# Design review: a nanobody against a BrnT family toxin

Target, a bacterial BrnT family toxin: MAASFDWNPDKNRQLAEERGVTFERVVSSIERGGIVDVLEHPDQERCPGQMIYVVDIGQYLHLVPFVTTPDGTRFLKTIIPSRKAMRDYRRRP

Starting nanobody (VHH): QVQLQESGGGLVQAGGSLRLSCKASGIISSFLEVTWYRQAPGKERELVALITSRGSTLTVDSVKGRFTISRDNVQNTVYLEMNNLKPEDTAVYYCNAFARLGAYNYWGQGTQVTVSS

A model of the two together, with the target as the first chain:
């Protein structure tokens, strides 16, 4: 079965307007094998149980924090382009 | 097609230990996440622990310190070591593997764990 994803629609509209990216584009990338890594969120006090997908969107890496609901749905929180991820995962050959 | 087979469940006294196994027909380390869920009768299925392709783990607070998830890439198996078991741990335990390609989840059939007082 394909994985289920969900998000706050108001946040999705904000991301589209401010950053030109959407959660639908994240899901499309994930479906095509675009997740490079899965990390723990560094601030577990404020974001307990939150994980981060490192996702390739348009040849640039983004951090996509999420929580997994008990039924397995990944609820996506935001989309953050990351220069550090580009350095860590997309080094020149 | 990937198939998952859980084993290691059974009946155990409170305070006892069990080790669950989730054996995959494909390469287990190629999955982004392998997760143990459990479901008690009349309750929603809940996440218990997960391990990522890089070996990072997450366990829920109710089992932290008692349950350990691990992976053996040679045996192509993910384990859930359950110590200091309590009656509230009684449930069917399910293995789930999240594939990178296609965002696909694969589920095992489940294994029953029953903890008597």

The site ran from the target's N-terminus (Met1 to Phe5), past a helix end (Ile30 to Arg32) and Ile35, onto strands bearing Asp37, Val38, Met51, Tyr53 and Arg74. The binder's CDR3 lay along the N-terminus and helix, while CDR1 and CDR2 covered the strands.

All structures and binding effects here were computed from modelled interfaces, and none was measured. Numbering is sequential along each chain and follows no antibody scheme. From here on, residues belong to the binder unless marked as the target's. Each trial modified the incumbent, the best design up to that point.

## 1. Thr52Ser + Leu101Ile

Thr52 in CDR2 rested against target Val38, and Leu101 in CDR3 against target Arg32. With both changes, predicted binding came out weaker than for the incumbent. The variant could not be placed reliably. Losing threonine's methyl group or moving leucine's branch point may have loosened the fit.

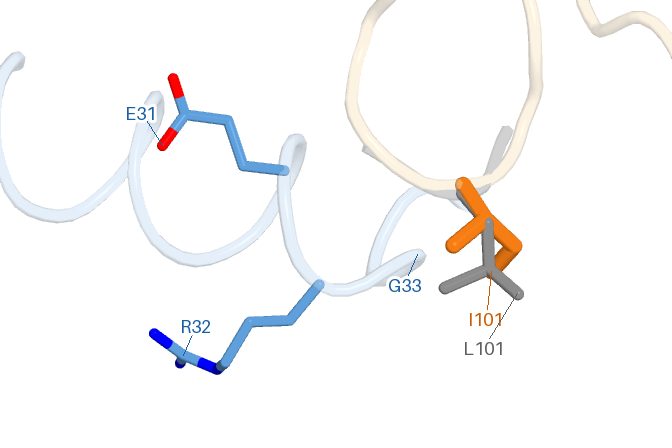
Leu101Ile beside target Glu31, Arg32 and Gly33, with the old side chain gray, the new one orange and target residues blue. Only one of the repeated predictions is pictured each time, with dashes for its possible hydrogen bonds; some don't hold up in repeat predictions, and the text doesn't count them.

## 2. Arg100Asp + Asn105Asp

In CDR3, Arg100 touched target Gly33, while Asn105 met target Ala3 and shared a backbone hydrogen bond with target Met1. The pair was predicted to make a far looser binder, and its position was uncertain. Added negative charge may have suited a loop near target Glu31 poorly.

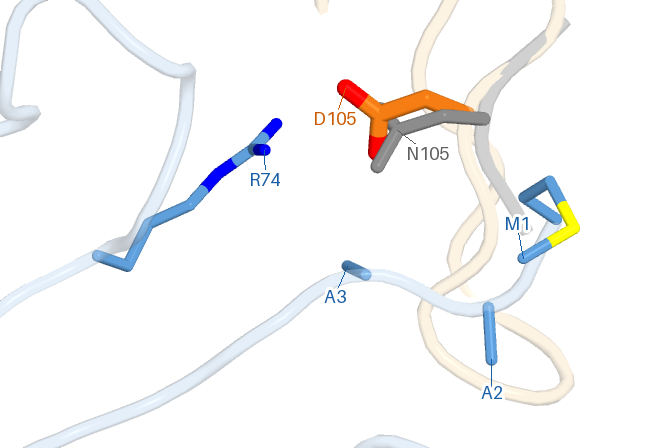
Asn105Asp laid onto the incumbent's pose, near target Met1, Ala3 and Arg74.

## 3. Arg54Gln

Arg54 in CDR2 lay against target Asp37 and formed a salt bridge with it. Taken on its own, the change appeared to disfavor modelled binding strongly. No dependable complex emerged. Glutamine can hydrogen-bond but has no charge, so the lost ion pair was the likely cost.

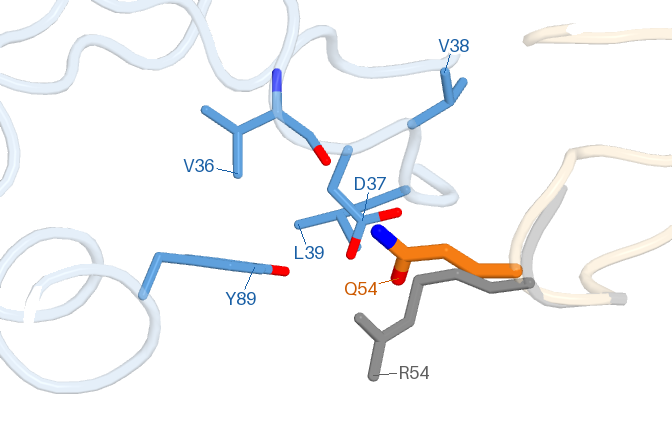
Arg54Gln laid onto the incumbent's pose, near target Asp37, Val38 and Leu39.

## 4. Glu33Pro + Leu101Met

Glu33 in CDR1 hydrogen-bonded to target Tyr53 and paired with target Arg74; Leu101 touched target Arg32. With these changes, computed binding came out far weaker, and the geometry was unresolved. Proline cannot replace a carboxylate and also constrains the backbone, making it the likelier cause, though methionine may have contributed.

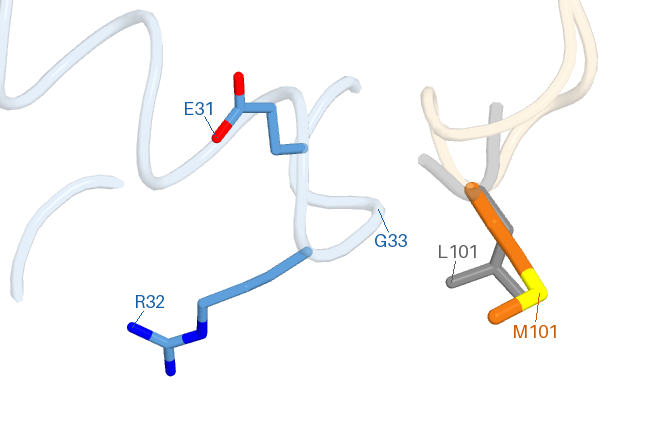
Leu101Met laid onto the incumbent's pose, beside target Glu31, Arg32 and Gly33.

## 5. Asn105Glu

Asn105 held target Met1 through its backbone and contacted target Ala3. Glutamate was predicted to make the binder neither tighter nor looser, and was not kept.

Glu105 lay against target Ala2 and Ala3, hydrogen-bonding to the latter's backbone, while Thr35 and Tyr37 gained hydrogen bonds to target Arg74. The backbone bonds to target Met1 and, from Gly102, to target Glu31 disappeared. Gains and losses plausibly cancelled.

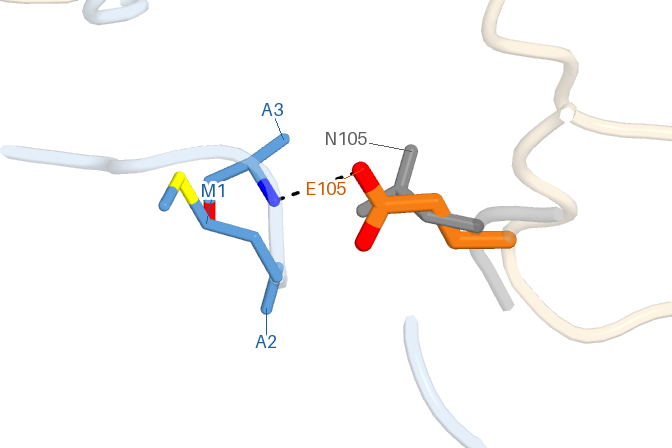
Asn105Glu beside target Met1, Ala2 and Ala3, with the old binder laid onto the new pose.

## 6. Glu33Leu + Arg54Gly

Glu33 engaged target Tyr53 and Arg74, and Arg54 engaged target Asp37. Taken together, the changes appeared to disfavor predicted binding heavily, leaving no trustworthy pose. Both removed a salt-bridging side chain. Since replacing Arg54 alone had already been costly, leucine's share was unknown.

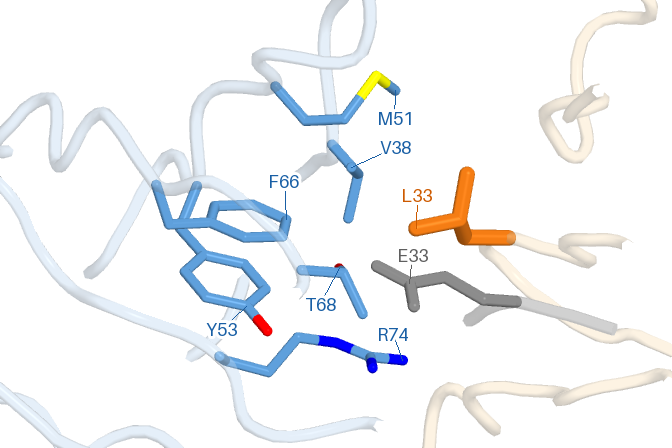
Glu33Leu among target Val38, Met51, Tyr53 and Arg74.

## 7. Tyr104Arg + Asn105Glu

Tyr104 in CDR3 leaned on target Met1 and Ala2, and Asn105 met target Met1 and Ala3. With this pair, predicted binding came out stronger, and the variant became the incumbent.

Arg104 only grazed the target's N-terminus. Glu105 preserved asparagine's contacts and added a salt bridge to target Arg74, while Arg100 left target Gly33. The bridge was a plausible source of the gain, but Asn105Glu alone had been neutral. Arg104 therefore seemed to contribute, perhaps by letting the glutamate settle differently.

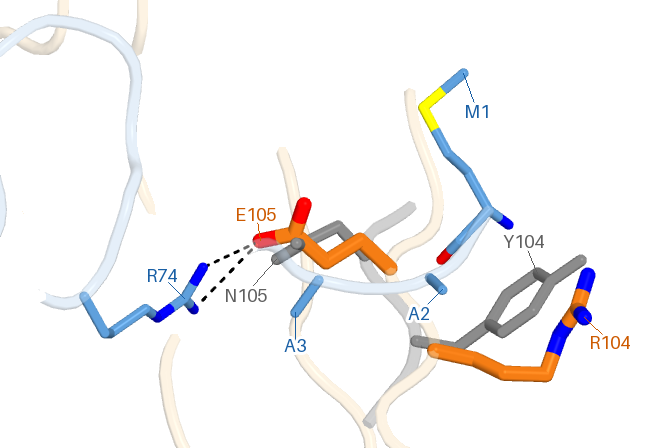
Tyr104Arg + Asn105Glu with target Met1, Ala2, Ala3 and Arg74.

## 8. Leu32Phe + Ala103Asp

Leu32 in CDR1 sat against target Ile35 and Val38. Ala103 in CDR3 touched target Glu31 and made a backbone hydrogen bond with target Ala3. The changes were expected to make a much looser binder, whose placement remained doubtful. Phenylalanine may have crowded the hydrophobic patch, or aspartate may have been repelled by target Glu31.

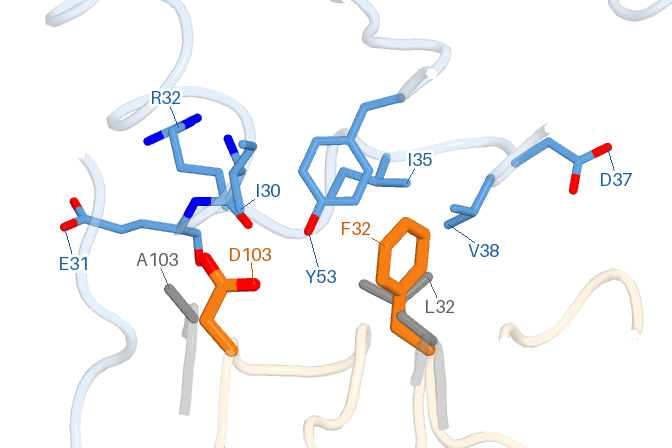
Leu32Phe + Ala103Asp laid onto the incumbent's pose, near target Glu31, Ile35 and Val38.

## 9. Leu101Lys + Ala103Ile

Leu101 contacted target Arg32, and Ala103 lay between target Ala3 and Glu31. Together, the changes appeared to disfavor computed binding sharply, and new contacts could not be assigned. Lysine's charge near an arginine and isoleucine's bulk beside paired backbones were both plausible causes.

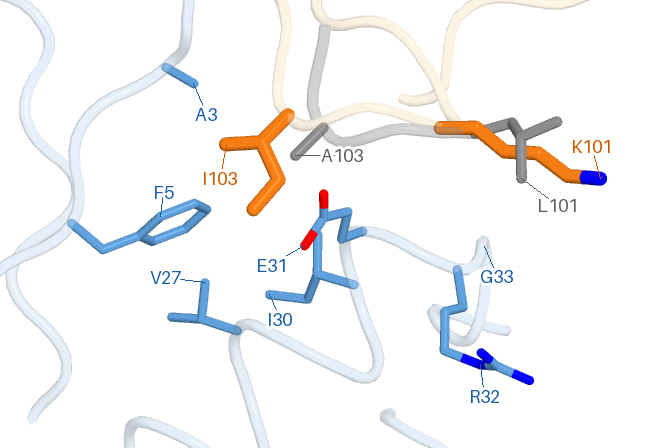
Leu101Lys + Ala103Ile with target Ala3, Phe5, Glu31 and Arg32.

## 10. Leu58Gln

Leu58 in CDR2 touched Gly49 in a target loop. With glutamine, modelled binding came out stronger, and the change was carried forward.

Gln58 hydrogen-bonded to the backbone of target Gly49 and lay against both it and target Met51. Leu50 and Thr52 also reached target Met51 and Ala103 reached target Ile30, although Leu101 left target Arg32. Glycine leaves its polar backbone accessible, which probably suited an amide better than a hydrocarbon.

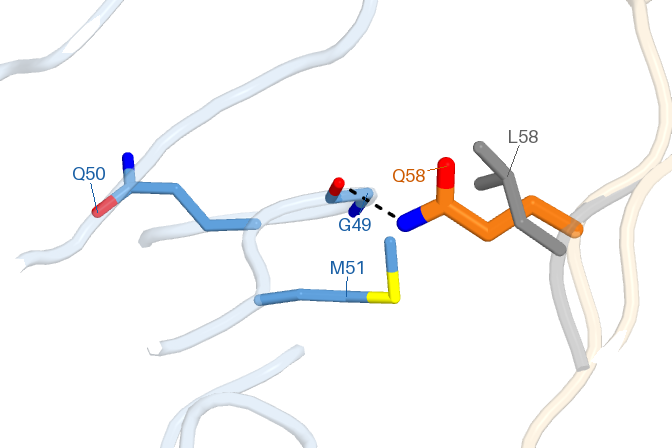
Leu58Gln beside target Gly49, Gln50 and Met51.

## 11. Ser53Gly + Glu105Tyr

Ser53 in CDR2 scarcely reached target Asp37. Glu105 contacted target Met1 and Ala3 and paired with target Arg74. The changes were predicted to make a far looser binder, with no well-defined pose. Tyrosine could not keep the salt bridge, and glycine may have made CDR2 too flexible.

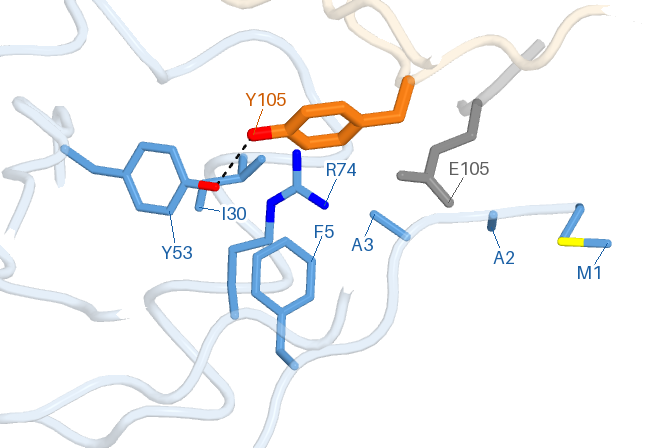
Glu105Tyr with target Met1, Ala3, Tyr53 and Arg74.

## 12. Leu101Val + Gly102Asn

Leu101 now only brushed target Gly33, while Gly102 shared a backbone hydrogen bond with target Glu31. Taken as a pair, the changes appeared to favor predicted binding, and both entered the incumbent.

Val101 and Asn102 made only marginal contact. The bond to target Glu31 was lost, as was Thr52's contact with target Met51, but Arg100 settled against target Ile35. The loop may have adopted a better shape; the contacts alone did not explain the gain.

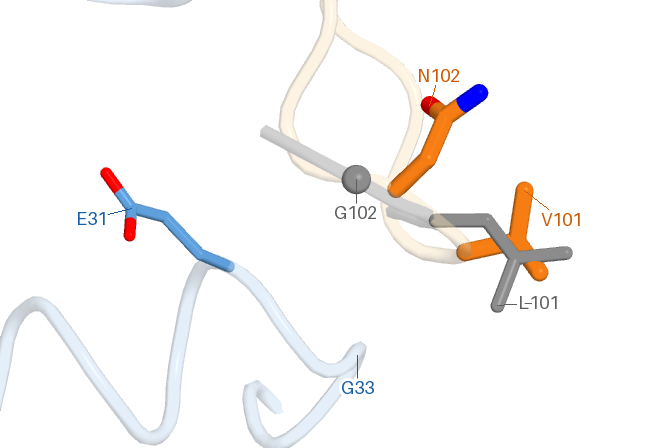
Leu101Val + Gly102Asn beside target Glu31 and Gly33.

## 13. Leu32Thr + Ala103Gly

Leu32 covered target Ile35 and Val38, and Ala103 met target Ala3, Ile30 and Glu31. With these changes, computed binding came out far weaker, and the complex was poorly determined. Both removed nonpolar surface, so reduced packing at either position could have been responsible.

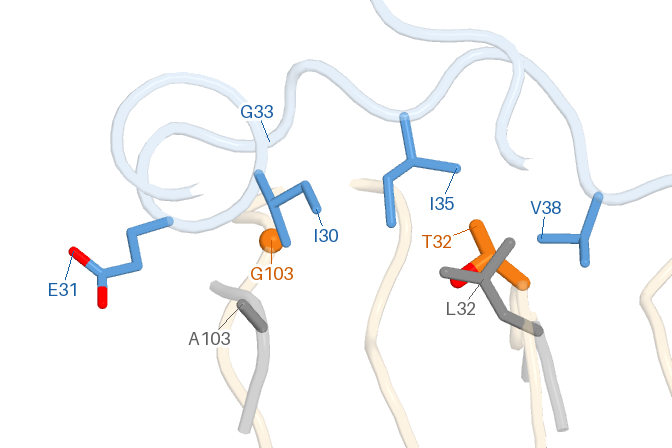
Leu32Thr + Ala103Gly with target Ile30, Glu31, Ile35 and Val38.

## 14. Gln58Asn

Gln58 bonded to the backbone of target Gly49 and rested on it and target Met51. Asparagine was predicted to make a looser binder. Asn58 kept the hydrogen bond but lost the packing, and Leu50 also parted from target Met51. Glutamine's extra methylene apparently let it bond and pack at once.

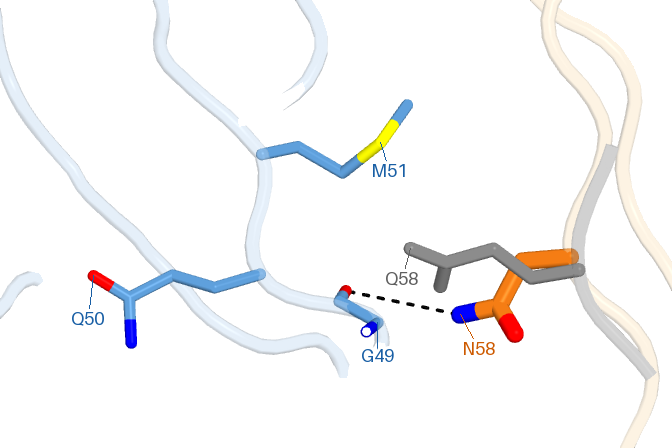
Gln58Asn beside target Gly49, Gln50 and Met51.

## 15. Phe98Leu

Phe98 in CDR3 nestled among target Ala3, Ile35, Tyr53 and Arg74. Taken on its own, the change appeared about neutral for modelled binding, and the incumbent stayed.

Leu98 made only faint contact, but Arg100 and Val101 gained hydrogen bonds to the backbones of target Val36 and Gly33, respectively. These may have compensated for the missing ring.

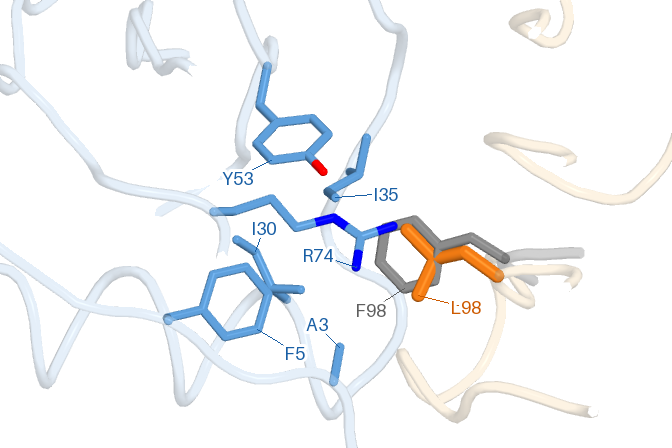
Phe98Leu among target Ala3, Ile35, Tyr53 and Arg74.

## 16. Ser56Leu + Ala103Leu

Ser56 in CDR2 just reached target Glu40, while Ala103 met target Ala3, Ile30 and Glu31. With both leucines, predicted binding came out far weaker.

Leu56 contacted target Leu39, Glu40 and Met51, and Leu103 added target Phe5 to alanine's contacts. However, Glu33 and Phe98 no longer packed against target Tyr53, and Phe98 also lost target Ile35. Extra bulk at either position may have propped open the middle of the interface.

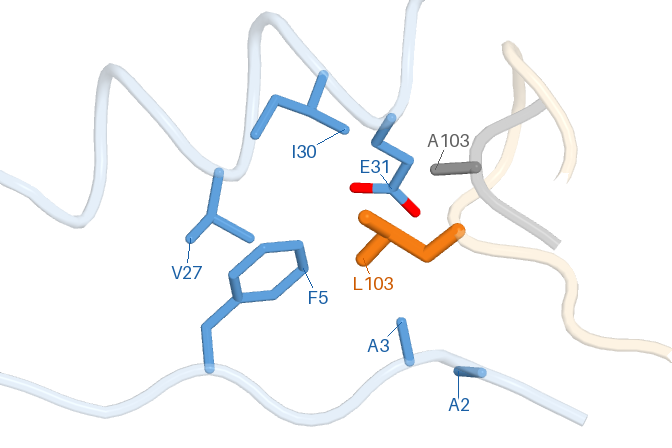
Ala103Leu with target Ala3, Phe5, Ile30 and Glu31.

## 17. Val101Ile + Arg104Ala

Val101 skimmed target Gly33, and Arg104 skimmed target Met1. The pair was expected to make a looser binder. Both replacements stayed equally peripheral, while Arg100 traded its contact with target Ile35 for a hydrogen bond to the backbone of target Val36. These shifts offered no clear explanation.

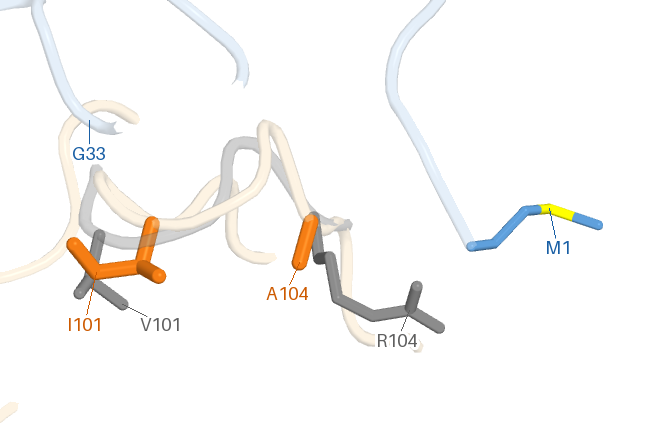
Val101Ile + Arg104Ala with target Met1 and Gly33.

## 18. Ser56Glu

Ser56 lay at the fringe of target Glu40. On its own, glutamate appeared to disfavor computed binding strongly, and the variant had no reliable placement. Repulsion between neighboring carboxylates was the likely reason, since charge can act even where contact is slight.

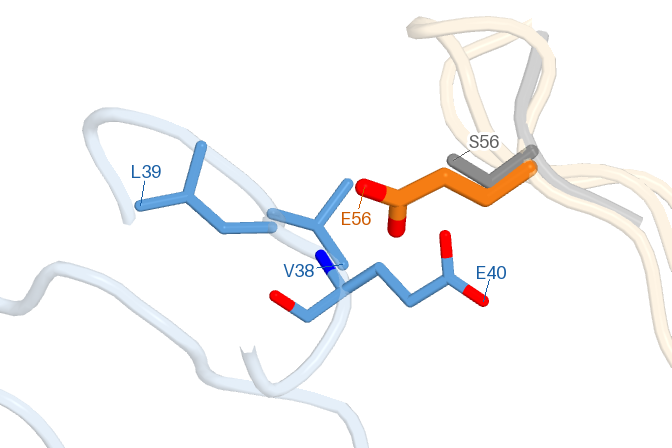
Ser56Glu laid onto the incumbent's pose, near target Val38, Leu39 and Glu40.

## 19. Ala103Ile

Ala103 fitted against target Ile30 and Glu31, its backbone bonded to that of target Ala3. With isoleucine, predicted binding came out far weaker, and no credible pose emerged. This isolated change suggested little room for a large, branched side chain, which could also account for trials 9 and 16.

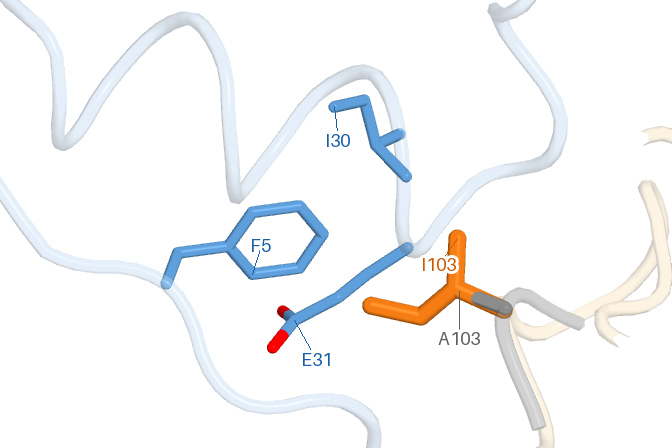
Ala103Ile beside target Phe5, Ile30 and Glu31.

## The final design

The best design came from trial 12 and carried Leu58Gln + Leu101Val + Gly102Asn + Tyr104Arg + Asn105Glu. Its predicted binding was far better than the starting design's, and its interface was modelled with confidence.

Final sequence: QVQLQESGGGLVQAGGSLRLSCKASGIISSFLEVTWYRQAPGKERELVALITSRGSTQTVDSVKGRFTISRDNVQNTVYLEMNNLKPEDTAVYYCNAFARVNAREYWGQGTQVTVSS

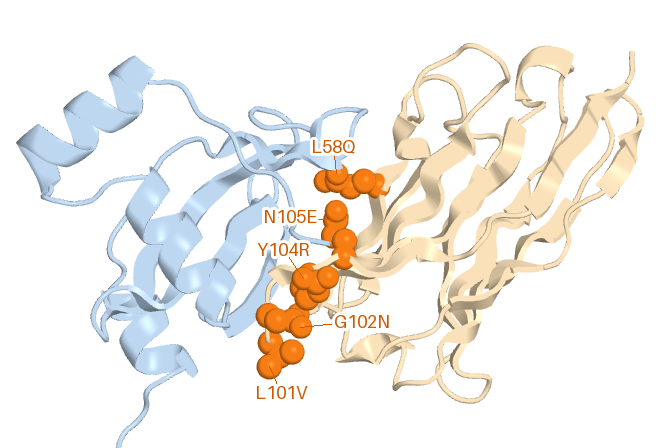
The final complex, with the target pale blue, the binder pale orange and side chains that differ from the start as orange spheres.

## What this target wants from a binder

The predictions favored complementary charges across the target's strands: Arg54 opposite target Asp37, and Glu33 and Glu105 around target Arg74, with Glu33 also bonding to target Tyr53. Of these, only Arg54's importance was shown by a single change. At position 58 they favored glutamine, polar enough to bond to target Gly49 and long enough to reach target Met51.

Nonpolar contacts seemed to depend on fit. Position 103 did best with alanine, against the target helix and backbone-bonded to target Ala3. Leu32 and Thr52 covered the patch at target Ile35 and Val38, though neither was changed alone. Framework Tyr37 and Leu47 met the target between Thr68 and Gly72 and went untested. Position 98 accepted phenylalanine or leucine. Val101, Asn102 and Arg104 arrived in favorable pairs but made little direct contact.

The predictions argued against removing the salt bridges, placing an acid at 56, shortening Gln58 or adding bulk at 103. New contacts were no advantage when packing around target Tyr53 was lost along with them.